# Editing a minibinder against a valyl-tRNA synthetase tRNA-binding arm

The starting design is a 94-residue helical minibinder. Its second and third helices lie against the target, a tRNA-binding arm domain-containing protein of the valyl-tRNA synthetase type from Thalassolituus. All structures here are modeled, so read every binding effect as a prediction.

Target: MVGTIDNAQTSLTEQMEQIETDIHRISNKLNNDGFMSKAPAAFVEKERDKLTALKKEQAKVKAQLNAADK

Starting binder: SMSIAEIMEELIEIKKKSPELRDLISAVKVVVEDALHTPKEQEEAIKFLKAFKKEVKKDDSENSKKLAKLLNELQELIEEMLEEHKEAEEEENN

Predicted starting complex, target first:
Amino acid sequence: MVGTIDNAQTSLTEQMEQIETDIHRISNKLNNDGFMSKAPAAFVEKERDKLTALKKEQAKVKAQLNAADK
Amino acid sequence: SMSIAEIMEELIEIKKKSPELRDLISAVKVVVEDALHTPKEQEEAIKFLKAFKKEVKKDDSENSKKLAKLLNELQELIEEMLEEHKEAEEEENN
């Protein structure tokens, strides 16, 4: 990961794209009626925790992108 | 011998014939699609498939037996993906 710091704005953009992809993927599970109906409760809660953490990371990366873009 | 895509086609056919399995098959599909992204999701998918395979085996219907077989095949394919990743990591650590 250290090797991507030399191009910080491109690295942040790539991180944001990965975060958005992950949020979409997890949101698809949480919006799937079959998954919500049939998955064990612990599995559902783990997905919710992942989504919360990703949204927090998204806000952090977004703030970093805004600062770099000045 | 079956690919994940071929197994997904078979799941769709079972869903058409057995509406009571629709939600379970939908859940399996989204969990397996997630497993294609990282080893951590592969580990989670394996746990999910094992739990669902046990649930499905409680029913003796022909569609439930076919579903249990397909879930086992999915589990084996994902275990192979995860094992290949672990072998690559061990080689780098040596």

The binder's A27, V30, V31 and F48 surround target F35, and F48 also reaches target A39, P40 and F43. Around this hydrophobic center, binder D34 forms salt bridges with target R25 and K29, E41 with R25 and K50, and E44 with K46. Binder D23 and F52 touch target K38, while S26 hydrogen-bonds to target N32.

## Step 1: V30→Y and E44→D

This variant is predicted to bind far more weakly than the starting design, our current lead. The model cannot place it reliably. Tyrosine may be too bulky for valine's spot against target K29, N32 and F35, but the shortened acid opposite K46 is not tested separately.

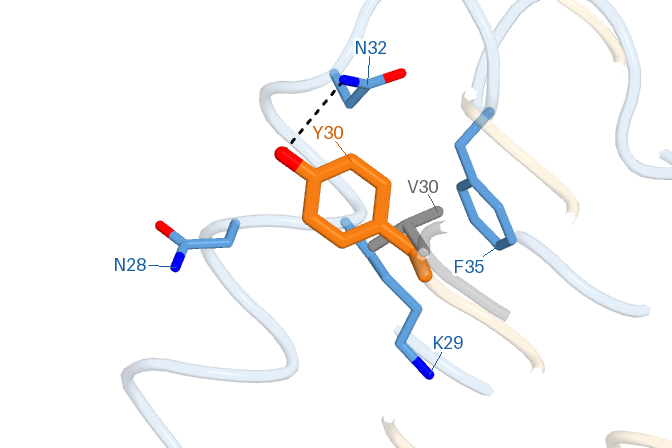
V30→Y beside target N28, K29, N32 and F35, with the old side chain gray, the new one orange and target residues blue. In every panel, a dashed line is a polar contact in that particular model; the description keeps to bonds found in a majority of the models.

## Step 2: D23→N and E44→K

Per the model, binding falls sharply, and no dependable pose emerges. One edit removes a negative charge near target K38, and the other puts a positive charge opposite target K46. Either could hurt on this lysine-rich face.

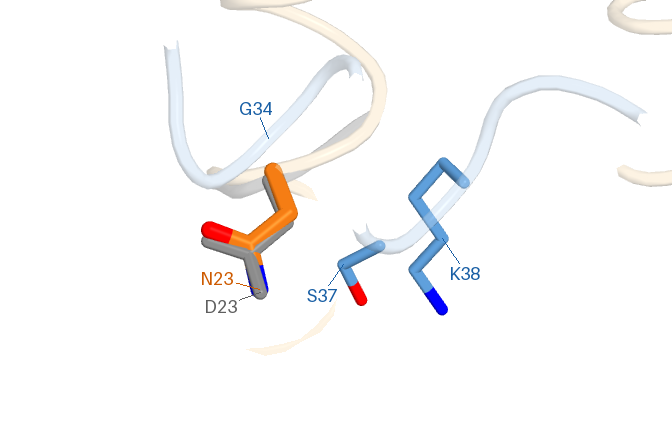
D23→N near target G34, S37 and K38, with the variant laid onto the earlier design's pose.

## Step 3: V30→L

Consider V30→L alone, which worsens predicted binding. Leucine still touches target K29 and N32 but loses F35. It branches farther from the backbone than valine, so shape probably matters here as well as hydrophobicity.

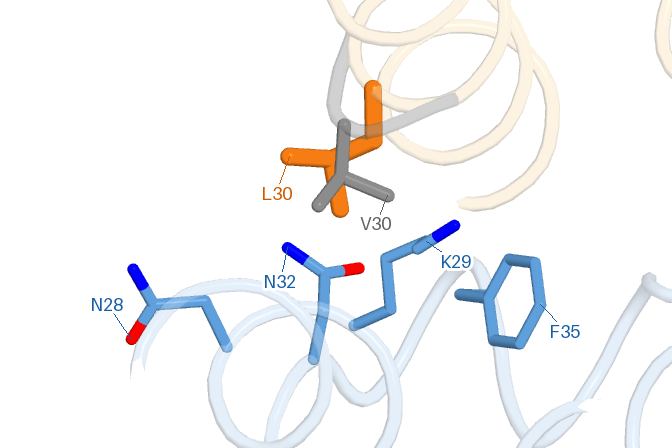
V30→L among target N28, K29, N32 and F35.

## Step 4: S26→R, V30→T and E44→Q

Predicted affinity is much worse, and the binding mode is uncertain. Arginine replaces the hydrogen-bond partner of target N32, threonine brings a hydroxyl toward F35, and glutamine cannot form the K46 salt bridge. Their effects cannot be separated.

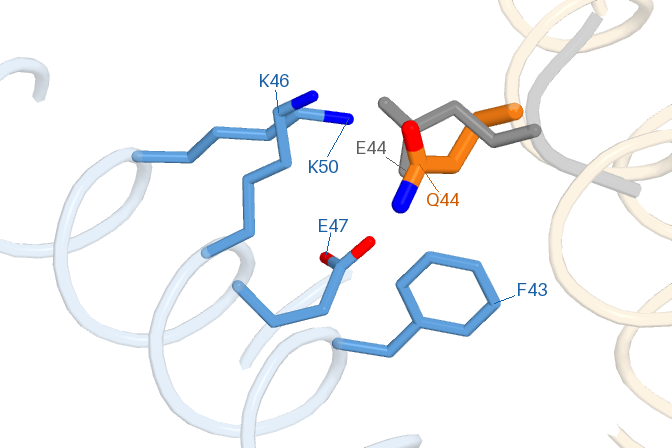
E44→Q near target F43, K46, E47 and K50.

## Step 5: V30→Y and F52→W

This pair is modeled as strongly affinity-lowering, with no trustworthy pose. Both Y30 variants have fared badly, which suggests crowding near target F35, though the larger ring beside target K38 could contribute.

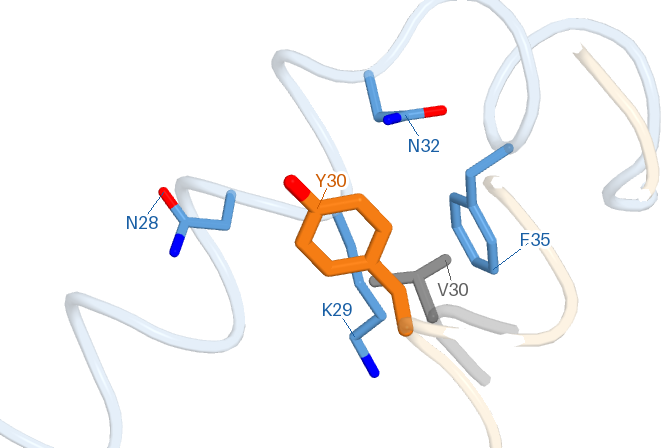
V30→Y against target N28, K29, N32 and F35.

## Step 6: D23→E and F48→W

Computed binding moves downward, and the placement is again unreliable. Both edits keep their chemistry but add size, one by target G34 and K38, the other by F35, A39, P40 and F43. Limited room is a plausible explanation.

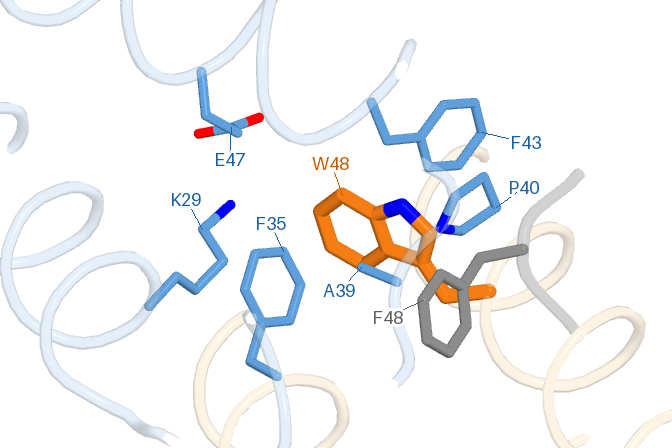
F48→W amid target K29, F35, A39, P40, F43 and E47.

## Step 7: S26→D, V30→I and H37→Y

Together these edits improve predicted binding, and the variant becomes the current lead. I30 keeps valine's contacts, including target F35, and adds N28. D26 gives up the hydrogen bond to target N32 and only grazes N32 and G34, while Y37 rests on target R25 as histidine did. Binder E55 also gains a salt bridge to target K38.

Isoleucine extends valine while keeping its branch near the backbone, which may explain the fit, but the credit belongs to the trio.

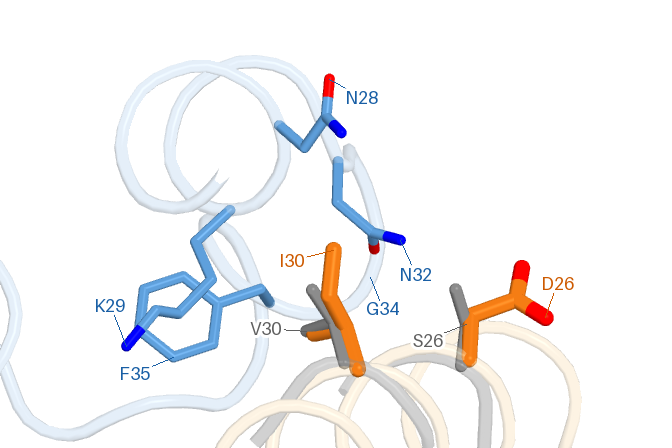
V30→I and S26→D beside target N28, K29, N32, G34 and F35.

## Step 8: A27→E

Predicted affinity drops steeply, leaving no credible pose. Alanine sits against target F35, so glutamate likely forces both bulk and charge into a tight, nonpolar spot.

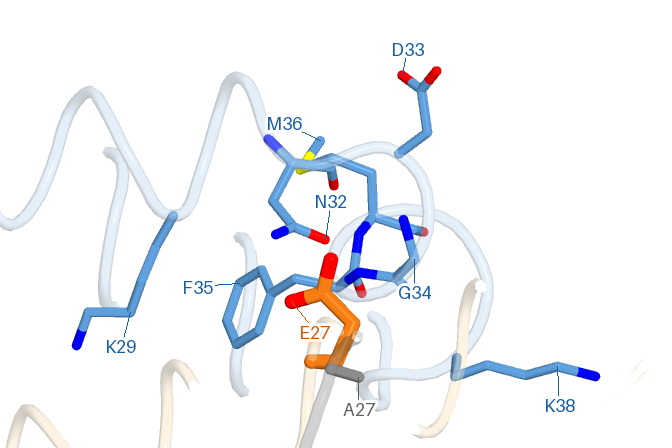
A27→E near target K29, N32, D33, G34, F35, M36 and K38, with the variant laid onto the earlier design's pose.

## Step 9: D23→S

The model rates this edit as affinity-lowering. Serine still touches target K38 but loses G34, and it has no charge to complement the lysine. Elsewhere, binder F48 gains target P40 while F52 loses A39. Aspartate's size and charge both seem to suit this position.

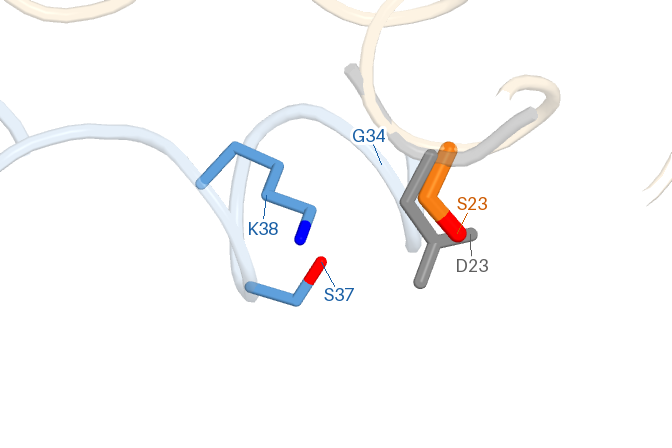
D23→S beside target G34, S37 and K38.

## Step 10: A27→L, K47→E and F48→G

Against the current lead, modeled binding falls a long way, with no convincing placement. Leucine may crowd target F35, glutamate replaces a lysine lying against F43, and glycine removes the side chain covering F35, A39 and F43. Any of these could be responsible.

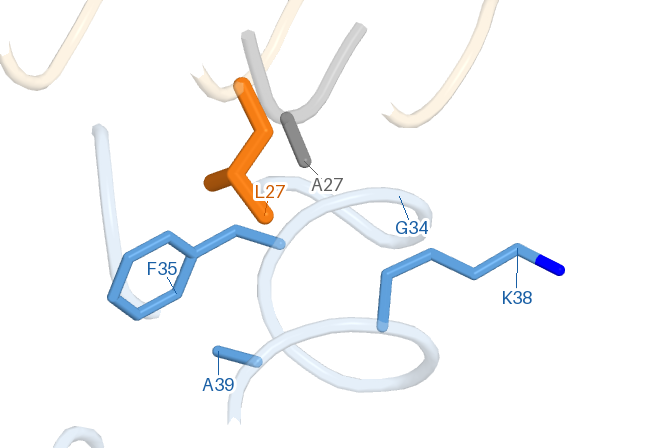
A27→L near target G34, F35, K38 and A39.

## Step 11: F48→L

Consider F48→L, which improves predicted binding and gives us a new current lead. Leucine keeps target A39 and F43 but gives up F35. Binder A27 shifts from target F35 to G34, and A51 loosens from P40. The contacts alone don't explain the gain, though a smaller hydrophobic side chain may let the helices settle more comfortably.

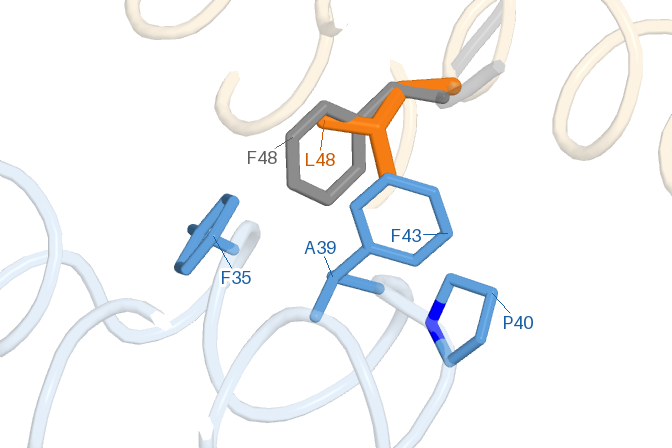
F48→L among target F35, A39, P40 and F43.

## Step 12: E44→D and A51→I

Predicted affinity improves, and both edits carry forward into the current lead. D44 preserves the contact with target F43 and the salt bridge to K46. I51 sits against target P40, which alanine only brushed. Binder T38 now touches and hydrogen-bonds to target R25, while E41 loses a salt bridge to target K29.

Better coverage of the proline is a reasonable guess, though neither edit is isolated. Since D44 is tolerated here, Y30 looks the likelier problem in step 1.

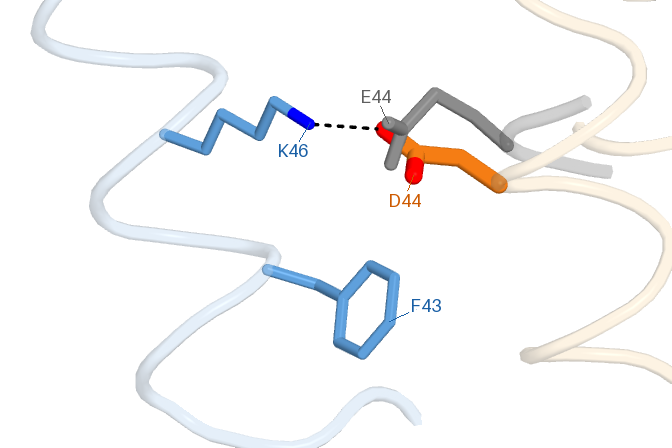
E44→D beside target F43 and K46.

## Step 13: L24→I, D26→N and D44→H

This combination is predicted to lower affinity. I24 keeps leucine's contact with target K38, and N26 gains a backbone hydrogen bond with target N32. H44 stays against target F43 but loses the K46 salt bridge, and binder T38 leaves target R25. Those losses may outweigh the regained contacts of A27 with target F35 and E41 with target K29.

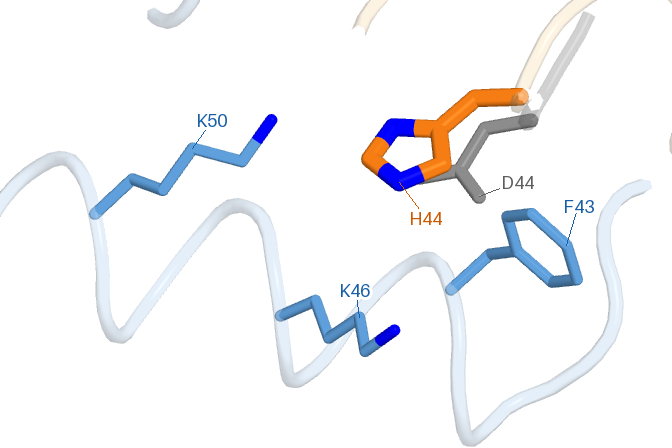
D44→H near target F43, K46 and K50.

## Step 14: E55→Q

Per the model, binding stays about level, so the current lead keeps E55. The glutamate now only skims target K38, whereas glutamine lies against it and hydrogen-bonds to its backbone. Those added contacts bring no clear benefit, perhaps because they cost a nearby negative charge.

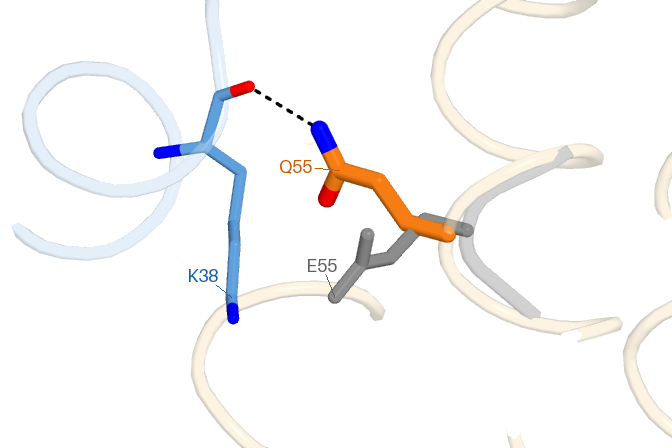
E55→Q beside target K38.

## Step 15: E41→T and L48→F

These edits greatly worsen predicted binding and leave the pose unresolved. Threonine cannot form the salt bridges to target R25 and K50. Earlier designs accommodated F48, so the lost charge is the stronger suspect, although the ring may fit differently with I51 nearby.

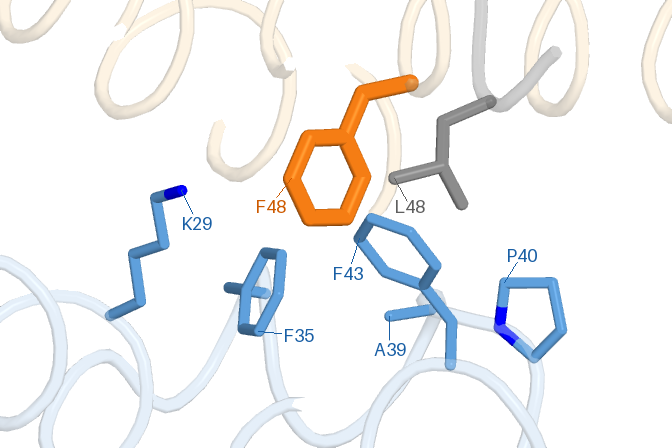
L48→F amid target K29, F35, A39, P40 and F43.

## Step 16: M81→L and E90→A

Predicted affinity is essentially maintained, and the edits are not kept. Both positions are on the binder's fourth helix, with no persistent target contact before or after.

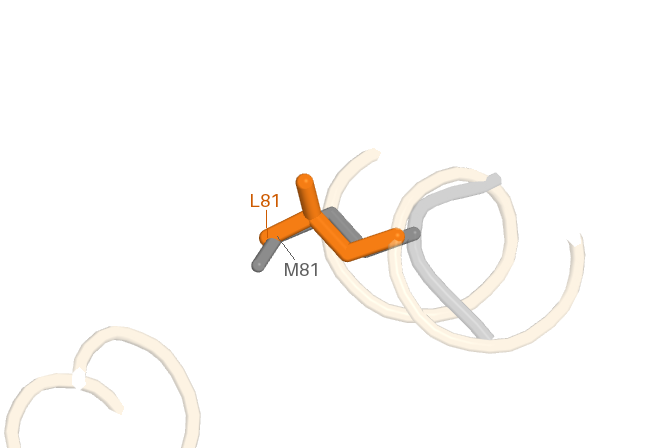
M81→L, with no target residue close enough to be drawn.

## What this target wants

The best design overall is the one from step 12, carrying S26→D, V30→I, H37→Y, E44→D, F48→L and A51→I. It is predicted to bind far better than the start, with a confidently modeled interface.

Final binder: SMSIAEIMEELIEIKKKSPELRDLIDAVKIVVEDALYTPKEQEDAIKLLKIFKKEVKKDDSENSKKLAKLLNELQELIEEMLEEHKEAEEEENN

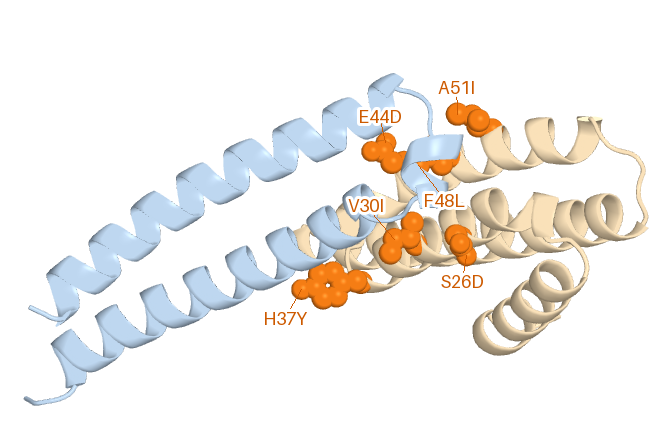
The final complex, with the target pale blue, the binder pale orange and side chains that differ from the start as orange spheres.

The predictions favor a closely fitted hydrophobic center on the binder's second and third helices. That means I30 and V31 against target F35, a small A27 beside G34, L48 against A39 and F43, and I51 on P40.

Around that center, they favor acids facing the target's basic residues: D23 by K38, D34 with R25 and K29, E41 with R25 and K50, and D44 with K46. Binder T38 adds a hydrogen bond to target R25, L24 and F52 touch target K38, and K47 lies against target F43.

The clearest things to avoid, by prediction, are glutamate at binder position 27, leucine at 30 and serine at 23. Tyrosine at 30, tryptophan or glycine at 48, and loss of the acid at 41 or 44 also look unfavorable, though each appears only alongside other edits.